Reshaping a nanobody against the Rickettsiales ATP synthase epsilon chain

The surface this nanobody covered on the ATP synthase epsilon chain of a Rickettsiales bacterium was a patchwork of strands and loops. It combined exposed backbone, several aromatic side chains and a few acidic ones, with a pair of tyrosines contributed by the end of the chain.

The target sequence was: MITEIVSPSKIIFSENIDFIILPGEEGDLGIFDKHTPTITNLRIGLIYIYKDSSLFKLFLISKGVCEITEEKCTILTEEAEDTNDIKIEVMKKLLSENKKNKIVEQKIKALENKYYS

The starting nanobody, 125 residues long, was: EVQLLESGGGLVQPGGSLRLSCAASGRTSSILLMGWFRQAPGKGREFVATIILIPGVTYYGDSVKGRFTISRDNSKNTAYLQMNSLRAEDTAVYYCAAGTPGSFVLSSPESYNYWGQGTQVTVSS

Modelled complex:
Amino acid sequence: MITEIVSPSKIIFSENIDFIILPGEEGDLGIFDKHTPTITNLRIGLIYIYKDSSLFKLFLISKGVCEITEEKCTILTEEAEDTNDIKIEVMKKLLSENKKNKIVEQKIKALENKYYS
Amino acid sequence: EVQLLESGGGLVQPGGSLRLSCAASGRTSSILLMGWFRQAPGKGREFVATIILIPGVTYYGDSVKGRFTISRDNSKNTAYLQMNSLRAEDTAVYYCAAGTPGSFVLSSPESYNYWGQGTQVTVSS
């Protein structure tokens, strides 16, 4: 299925992939092809993208929405970052300098609790 | 049509182990995930564990994480639940479930299209 991750400023990811796990507000959501159209809310967390029976990409997102159609999954989010580009120690330093930043705290927790492989 | 048959339930002492099996038959090529739910007397169905058959990703309920392990054999027709460090609160009827194509919440019973008849697990001194 075609999967896109879109922020207000750009398309961050756009590829044909096999399977995806999303951080749904009601629980982790698995998506294969041939889905009935739906819209679901996403919490801060990780998007696991699988291609050729293996983990292909892992994105950290802010809150967002997923629009799912029969052949396409579109994730709309303010921020999405490939975890390979994230330096978690820098994020931990930022949190130590401002303990009120709940968003950074939640992002760190998501990165430390990678569950799927 | 898919048919699921559980086995391996029984009586065990606290701290003991059991291994449940779920054999799938029929049109099994459509199955994308297999999982386990349990129901104790007077309670609703609780999610235990699931495995996404390709790529083999596993997911566990919080109450069993670290104690239970879900796996499958290479045939894709049988899933296993290894239950270690069993407690009295693990006493329940355990149901095997299987899901077919689409999107689904991994822990939700509504995401599973086929269900076994259940096998009793009793943890008692």
């Amino acid at each position: 299925m075609i999967t896109e991750i879109v922020s207000p400023s750009k398309i961050i990811f756009s590829e044909n992939i096999d399977f995806i796990i999303l951080p749904g507000e009601e629980g982790d959501l698995g998506i294969f092809d041939k889905h009935t159209p739906t819209i679901t809310n996403l919490r801060i967390g990780l998007i696991y993208i699988y291609k050729d029976s293996s983990l292909f990409k892992l994105f950290l997102i802010s809150k967002g929405v997923c629009e799912i159609t029969e052949e396409k999954c579109t994730i709309l989010t303010e921020e999405a970052e490939d975890t390979n580009d994230i330096k978690i120690e820098v994020m931990k330093k930022l949190l130590s300098e401002n303990k009120k930043n709940k968003i950074v705290e939640q992002k760190i927790k998501a990165l430390e609790n990678k569950y799927y492989s | 049509e898919v048919q699921l048959l559980e086995s391996g339930g029984g009586l065990v002492q606290p701290g003991g182990s059991l291994r449940l099996s779920c054999a799938a038959s029929g049109r099994t090529s459509s199955i994308l995930l297999m999982g386990w739910f349990r129901q104790a007397p007077g309670k609703g169905r609780e999610f235990v564990a699931t495995i996404i058959l390709i790529p083999g990703v596993t997911y566990y309920g919080d109450s069993v994480k670290g104690r239970f392990t879900i796996s499958r054999d290479n045939s894709k027709n049988t899933a296993y639940l290894q239950m270690n460090s069993l407690r009295a609160e693990d006493t329940a009827v355990y149901y095997c479930a299987a899901g077919t194509p689409g999107s689904f919440v991994l822990s939700s019973p509504e995401s599973y299209n086929y269900w076994g008849q259940g096998t009793q697990v009793t943890v008692s001194s």

Residues are numbered sequentially along each chain, not by an antibody convention. All structures and effects on binding described here were computed, and none was measured.

In the starting model, the nanobody's CDR3 loop lay along the target. Its Gly102, Phe104 and Leu106 made backbone hydrogen bonds with the target's Phe32, Gly30 and Asp28, respectively, much as neighboring strands pair in a sheet. CDR2 covered the target's Phe19, Phe32, Tyr50 and Ser53 and reached Tyr115 and Tyr116, while Leu32 of CDR1 also touched the target's Phe32. This design was the first lead, and each variant was built on and compared with the current lead. Substitutions always refer to the nanobody.

The first variant had leucine in place of Phe104 and isoleucine in place of Leu106, and predicted affinity decreased. The original side chains had rested on the target's Phe32 and Asp28, but the variant could not be placed reliably. Losing an aromatic ring or adding a branch close to the backbone could each have disturbed the fit.

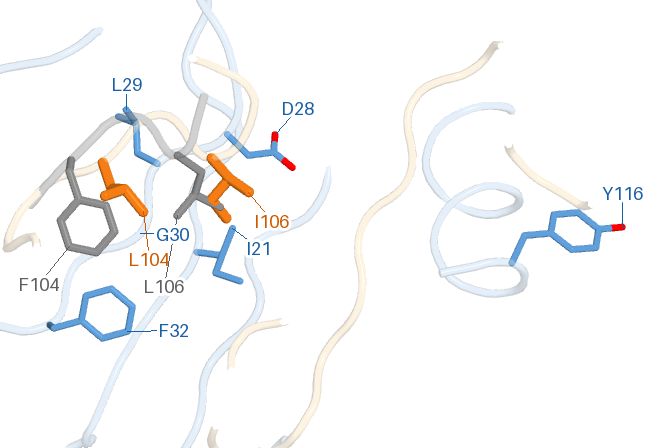
Leucine in place of Phe104 and isoleucine in place of Leu106 near the target's Asp28, Gly30 and Phe32, with old side chains gray, new ones orange and target residues blue. In every panel, a dashed line is a polar contact in that particular model; the text counts only contacts that most of the models share.

Serine in place of Gly102, with glutamine in place of Leu106, also lowered predicted affinity. Both positions had paired with the target's backbone, at Phe32 and Asp28. No dependable binding arrangement emerged, so the effect of giving up glycine's flexibility could not be separated from that of making position 106 polar.

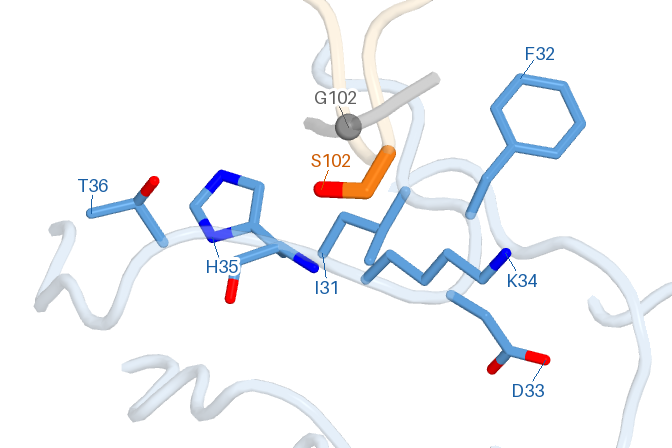
Serine in place of Gly102, laid onto the earlier design's pose beside the target's Phe32, Asp33 and Lys34.

With proline in place of Tyr59 in CDR2, predicted affinity was essentially unchanged. Tyrosine had leaned on the target's Tyr115 and Tyr116, whereas proline reached only Tyr116. Meanwhile the nanobody's Phe104 picked up contacts with the target's Phe19 and Gly30. The large ring at 59 seemed dispensable, but the starting design remained the lead.

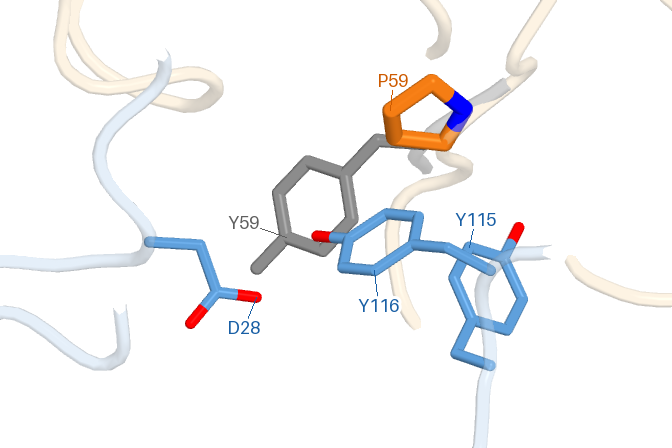
Proline in place of Tyr59, with the target's Asp28, Tyr115 and Tyr116.

Predicted affinity fell with tyrosine in place of Phe104 and isoleucine in place of Leu106. The pose was too uncertain to show what became of the contacts with the target's Asp28, Gly30 and Phe32. Keeping a ring at 104 was not enough, though either its added hydroxyl or the isoleucine might have been responsible.

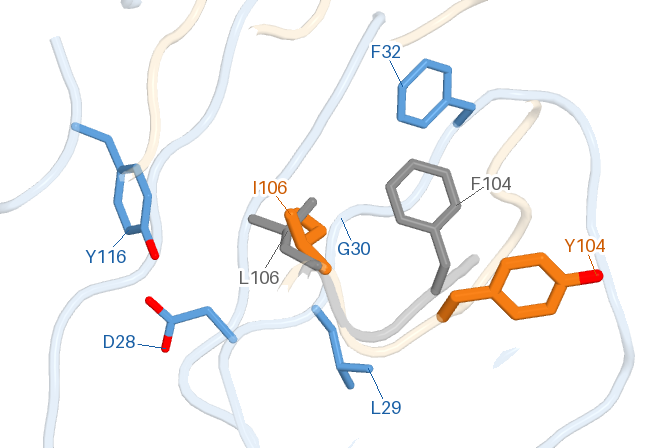
Tyrosine in place of Phe104 and isoleucine in place of Leu106, near the target's Asp28, Gly30 and Phe32.

Tyrosine in place of Ile52, together with histidine in place of Phe104, produced a large decrease in predicted affinity. Both original residues had touched the target's Phe32, and Ile52 also covered its Phe19. The variant found no convincing pose. Adding bulk and polarity around one hydrophobic patch was a plausible cause.

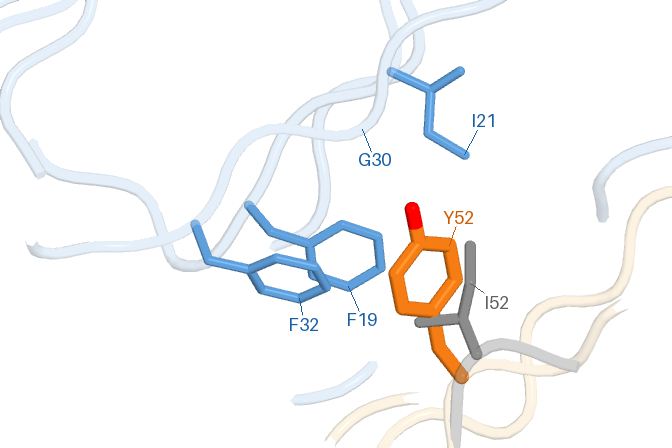
Tyrosine in place of Ile52, with the target's Phe19, Ile21, Gly30 and Phe32.

A variant with methionine in place of Phe104 and glutamate in place of Leu106 had lower predicted affinity. Its position on the target was unresolved. Methionine lacks the flat ring that had met the target's Phe32, and glutamate would have brought negative charge toward its Asp28, so there were two possible explanations.

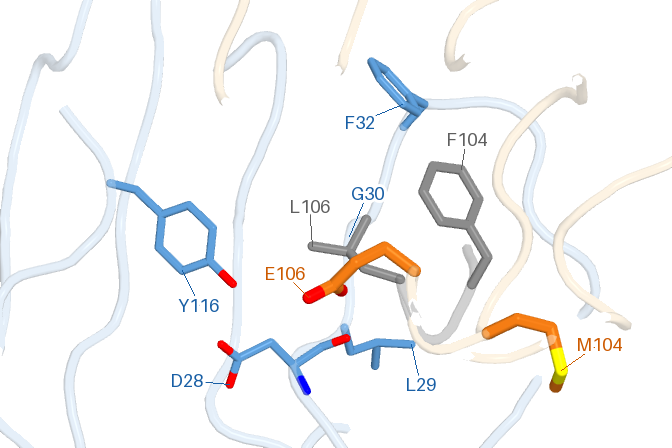
Methionine in place of Phe104 and glutamate in place of Leu106, laid onto the earlier design's pose by the target's Asp28, Gly30 and Phe32.

Aspartate in place of Tyr59 increased predicted affinity. It kept the contacts with the target's Tyr115 and Tyr116 and added a hydrogen bond to Tyr115, a natural role for a carboxylate. In CDR3, Leu106 gained contact with the target's Leu29, and Phe104 with its Phe19 and Gly30. Those Phe104 contacts had also appeared with proline at 59, without benefit, making the hydrogen bond a likelier explanation. This variant became the current lead.

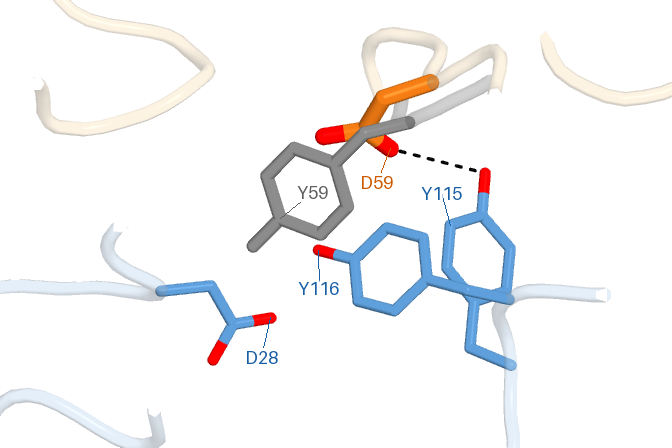
Aspartate in place of Tyr59, with the target's Asp28, Tyr115 and Tyr116.

Next came histidine in place of Gly102 and isoleucine in place of Val105, and predicted affinity rose. Histidine preserved the backbone bond to the target's Phe32, while also lying against Lys34 and hydrogen bonding to its backbone. Isoleucine sat on the target's Gly27 as valine had, and the nanobody's Ser103 gained a hydrogen bond to the target's His35. The new contacts pointed to histidine, although it was not tested alone. Both substitutions were carried forward.

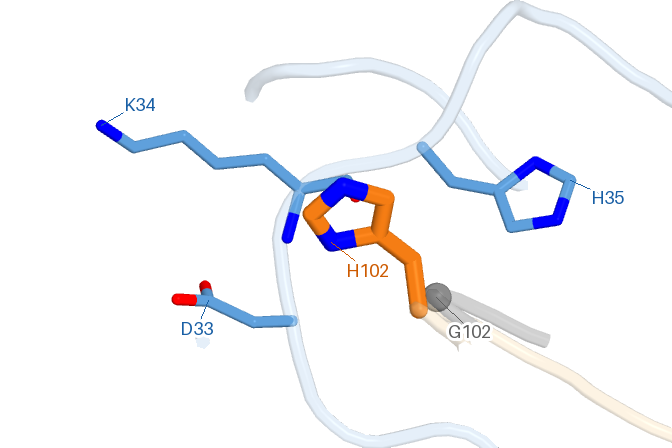
Histidine in place of Gly102, beside the target's Asp33, Lys34 and His35.

Predicted affinity increased with alanine in place of Ser103 and phenylalanine in place of Leu106. Alanine still touched the target's Ile31 but gave up the hydrogen bond to His35. Phenylalanine retained the backbone pairing with the target's Asp28 and the packing against Asp28 and Tyr116, while exchanging Leu29 for Ile21. A broader hydrophobic side chain may have filled this space better, though alanine could have contributed. The pair joined the current lead, in which His102 now hydrogen bonded to the target's Asp33 and rested against Asp33 and His35.

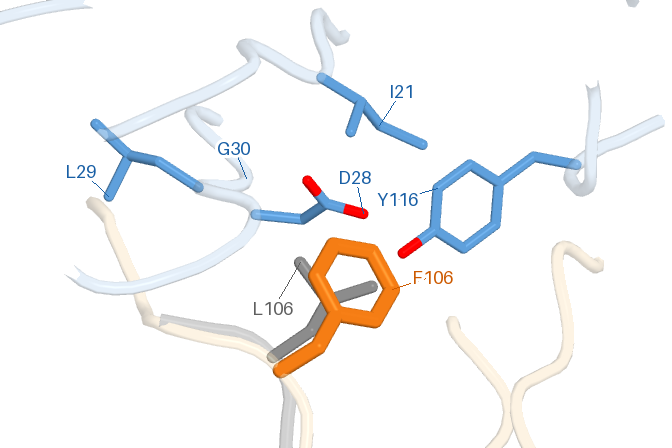
Phenylalanine in place of Leu106, among the target's Ile21, Asp28, Leu29 and Tyr116.

Asparagine in place of Phe104 cut predicted affinity sharply. The backbone bond to the target's Gly30 survived, but the packing on Phe19, Gly30 and Phe32 vanished, and the nanobody's His102 lost its backbone bond to Phe32. A new contact between Phe106 and the target's Gly30 did not compensate. As a lone substitution, this was direct evidence that position 104 mattered, probably because its ring covered the hydrophobic patch and steadied the loop.

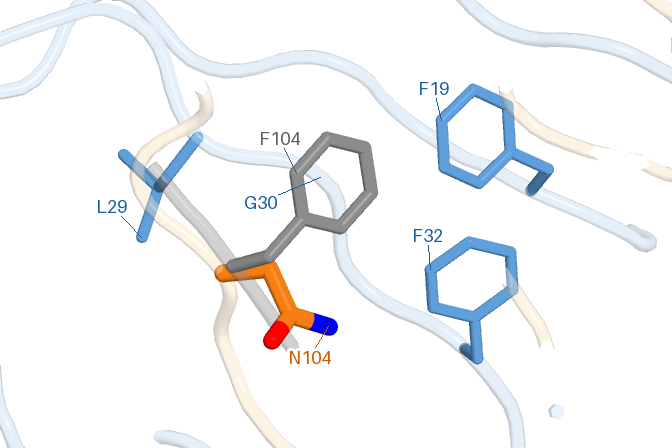
Asparagine in place of Phe104, with the target's Phe19, Gly30 and Phe32.

Leucine in place of Pro55 and aspartate in place of Asn113 together reduced predicted affinity. Leucine touched the target's Phe19, Tyr50 and Ser53 just as proline had, and neither residue at the nanobody's position 113 made steady contact. The contacts did not explain the decrease, although proline's rigidity may have helped shape CDR2.

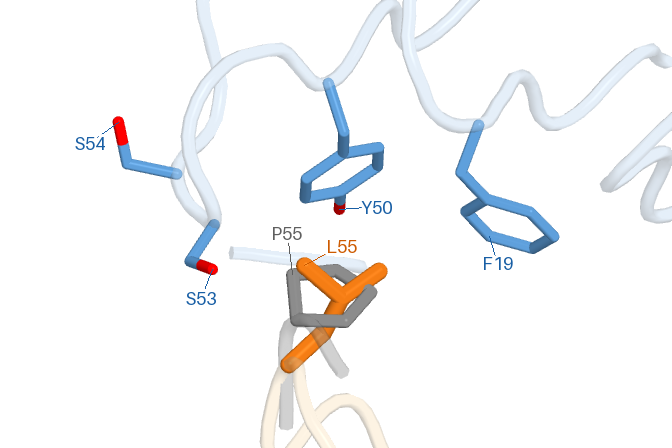
Leucine in place of Pro55, near the target's Phe19, Tyr50 and Ser53.

When leucine in place of Pro55 was combined with tyrosine in place of Asp59, predicted affinity went down. This time leucine missed the target's Tyr50, and tyrosine hydrogen bonded to the target's Asp28 instead of Tyr115. The nanobody's Tyr60 also lost its backbone hydrogen bond to Tyr115, and Phe106 slipped away from Tyr116. A looser hold on the target's terminal tyrosines may have contributed.

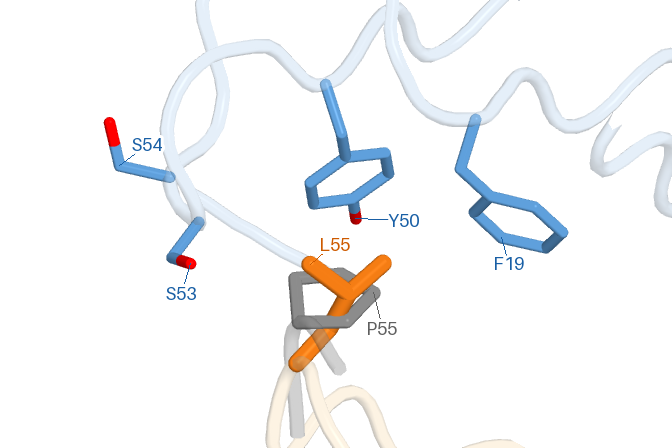
Leucine in place of Pro55, with the target's Phe19, Tyr50, Ser53 and Ser54.

A decrease in predicted affinity followed tyrosine in place of His102 and leucine in place of Phe106. Tyrosine kept the backbone bond to the target's Phe32 but lost the hydrogen bond to Asp33 and the contact with His35. Leucine returned to the target's Leu29 and no longer reached Ile21, while the nanobody's Ala103 left the target's Ile31. Either substitution could have accounted for the decline.

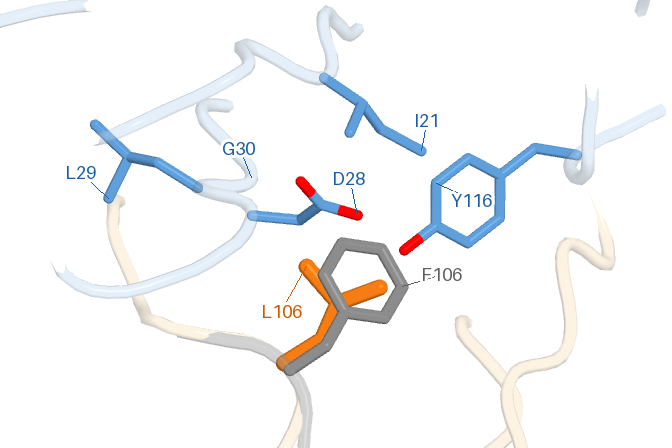
Leucine in place of Phe106, with the target's Ile21, Asp28, Leu29 and Tyr116.

On its own, tyrosine in place of Asp59 decreased predicted affinity. The ring touched both Tyr115 and Tyr116 of the target, where the current lead's aspartate touched only Tyr115, but the hydrogen bond was gone. This reversal supported the idea that a well-placed polar bond was worth more here than extra packing.

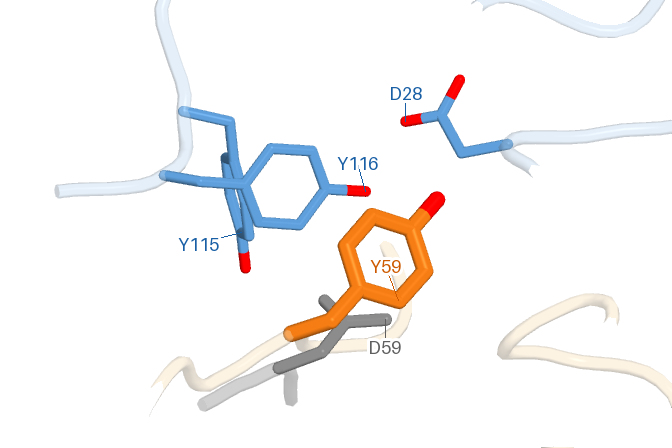
Tyrosine in place of Asp59, with the target's Asp28, Tyr115 and Tyr116.

Predicted affinity dropped with leucine in place of Ile54 and leucine in place of His102. Position 54 only grazed the target's Phe32 and Ser53, before and after. At 102, leucine kept the backbone pairing but lost the interactions with the target's Asp33 and His35, which suggested a poor match for this polar loop. The nanobody's Asp59 also sat close to the target's like-charged Asp28.

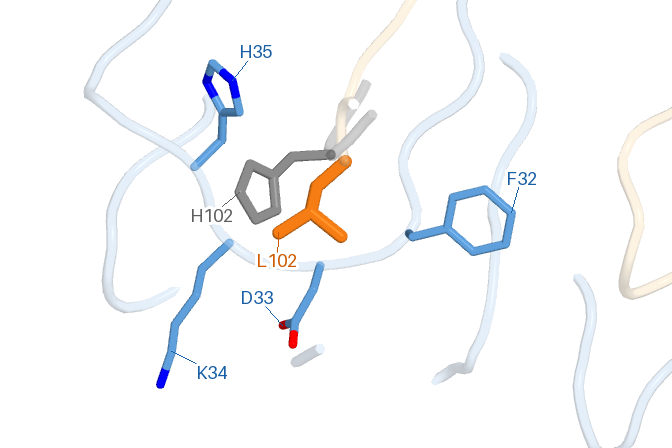
Leucine in place of His102, beside the target's Phe32, Asp33 and His35.

Isoleucine in place of Val57, along with arginine in place of Phe106, sent predicted affinity steeply down. Valine had fitted against the target's Tyr50 and Tyr116, and phenylalanine against Ile21, Asp28 and Tyr116. The variant had no trustworthy pose. Arginine might seem a good partner for Asp28, but it would also have put a charge on largely hydrophobic surface, and the larger isoleucine may have added crowding.

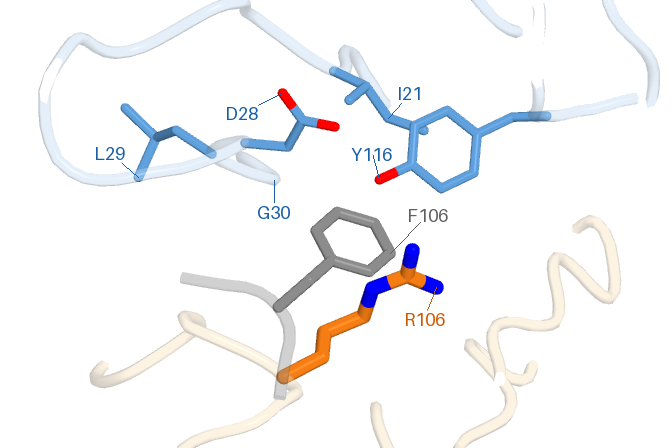
Arginine in place of Phe106, laid onto the earlier design's pose near the target's Ile21, Asp28 and Tyr116.

With methionine in place of His102 and valine in place of Phe104, predicted affinity declined. Methionine lay along the target's Asp33, Lys34 and His35 but lacked the hydrogen bond to Asp33. Valine held the backbone bond to the target's Gly30 while losing the packing on Phe19, Gly30 and Phe32. Being hydrophobic was apparently not enough to reproduce what the two rings had done.

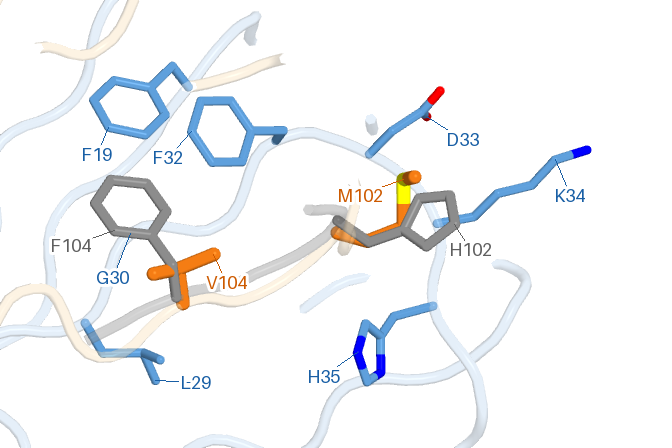
Methionine in place of His102 and valine in place of Phe104, with the target's Phe19, Gly30, Phe32, Asp33 and His35.

Glutamate in place of Pro55 plus tyrosine in place of Phe104 greatly decreased predicted affinity. Glutamate kept proline's neighbors on the target but brought a charge against Phe19 and Tyr50. Tyrosine still touched the target's Phe32 but no longer packed on Phe19 or Gly30. The rest of CDR3 loosened too, with His102 losing its backbone bond to the target's Phe32, Ala103 its contact with Ile31, and Phe106 its packing on Asp28. Both substitutions added polarity to the same aromatic patch, so either may have been costly.

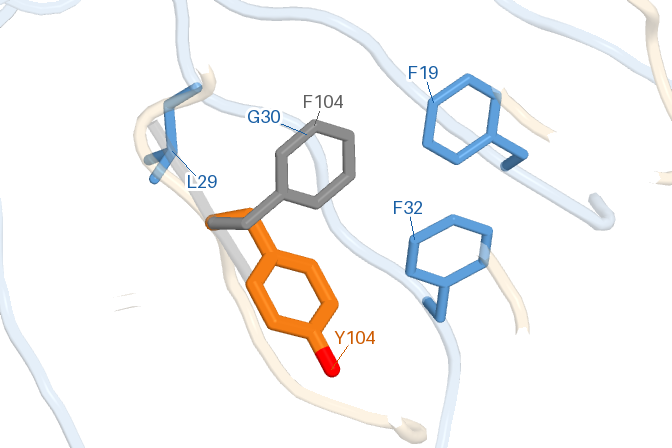
Tyrosine in place of Phe104, with the target's Phe19, Gly30 and Phe32.

The best design overall was therefore the lead carrying Asp59, His102, Ala103, Ile105 and Phe106. Its predicted affinity was far higher than that of the starting nanobody, though the modelled interface was only moderately certain.

Its sequence was: EVQLLESGGGLVQPGGSLRLSCAASGRTSSILLMGWFRQAPGKGREFVATIILIPGVTDYGDSVKGRFTISRDNSKNTAYLQMNSLRAEDTAVYYCAAGTPHAFIFSSPESYNYWGQGTQVTVSS

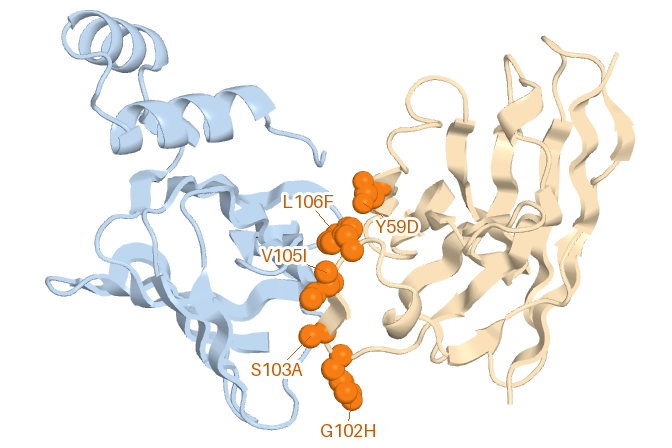
The whole final complex, with the target pale blue, the nanobody pale orange and side chains that differ from the start shown as orange spheres.

The predictions favored a binder whose CDR3 paired its backbone with the target's Asp28, Gly30 and Phe32 and set matching side chains along that stretch. The clearest preferences were phenylalanine at 104, covering the target's Phe19 and Phe32, and aspartate at 59, hydrogen bonding to its Tyr115. Evidence from paired substitutions also favored histidine at 102 against the target's polar loop and phenylalanine at 106 between its Ile21 and Tyr116. The nanobody's Ile52, Pro55 and Val57 supplied compact nonpolar packing, and Ala103 and Ile105 were accommodated, though none was tested alone. The predictions argued against smaller or more polar residues at 104, charge at 55 or 106, and trading the hydrogen bonds at 59 and 102 for packing alone.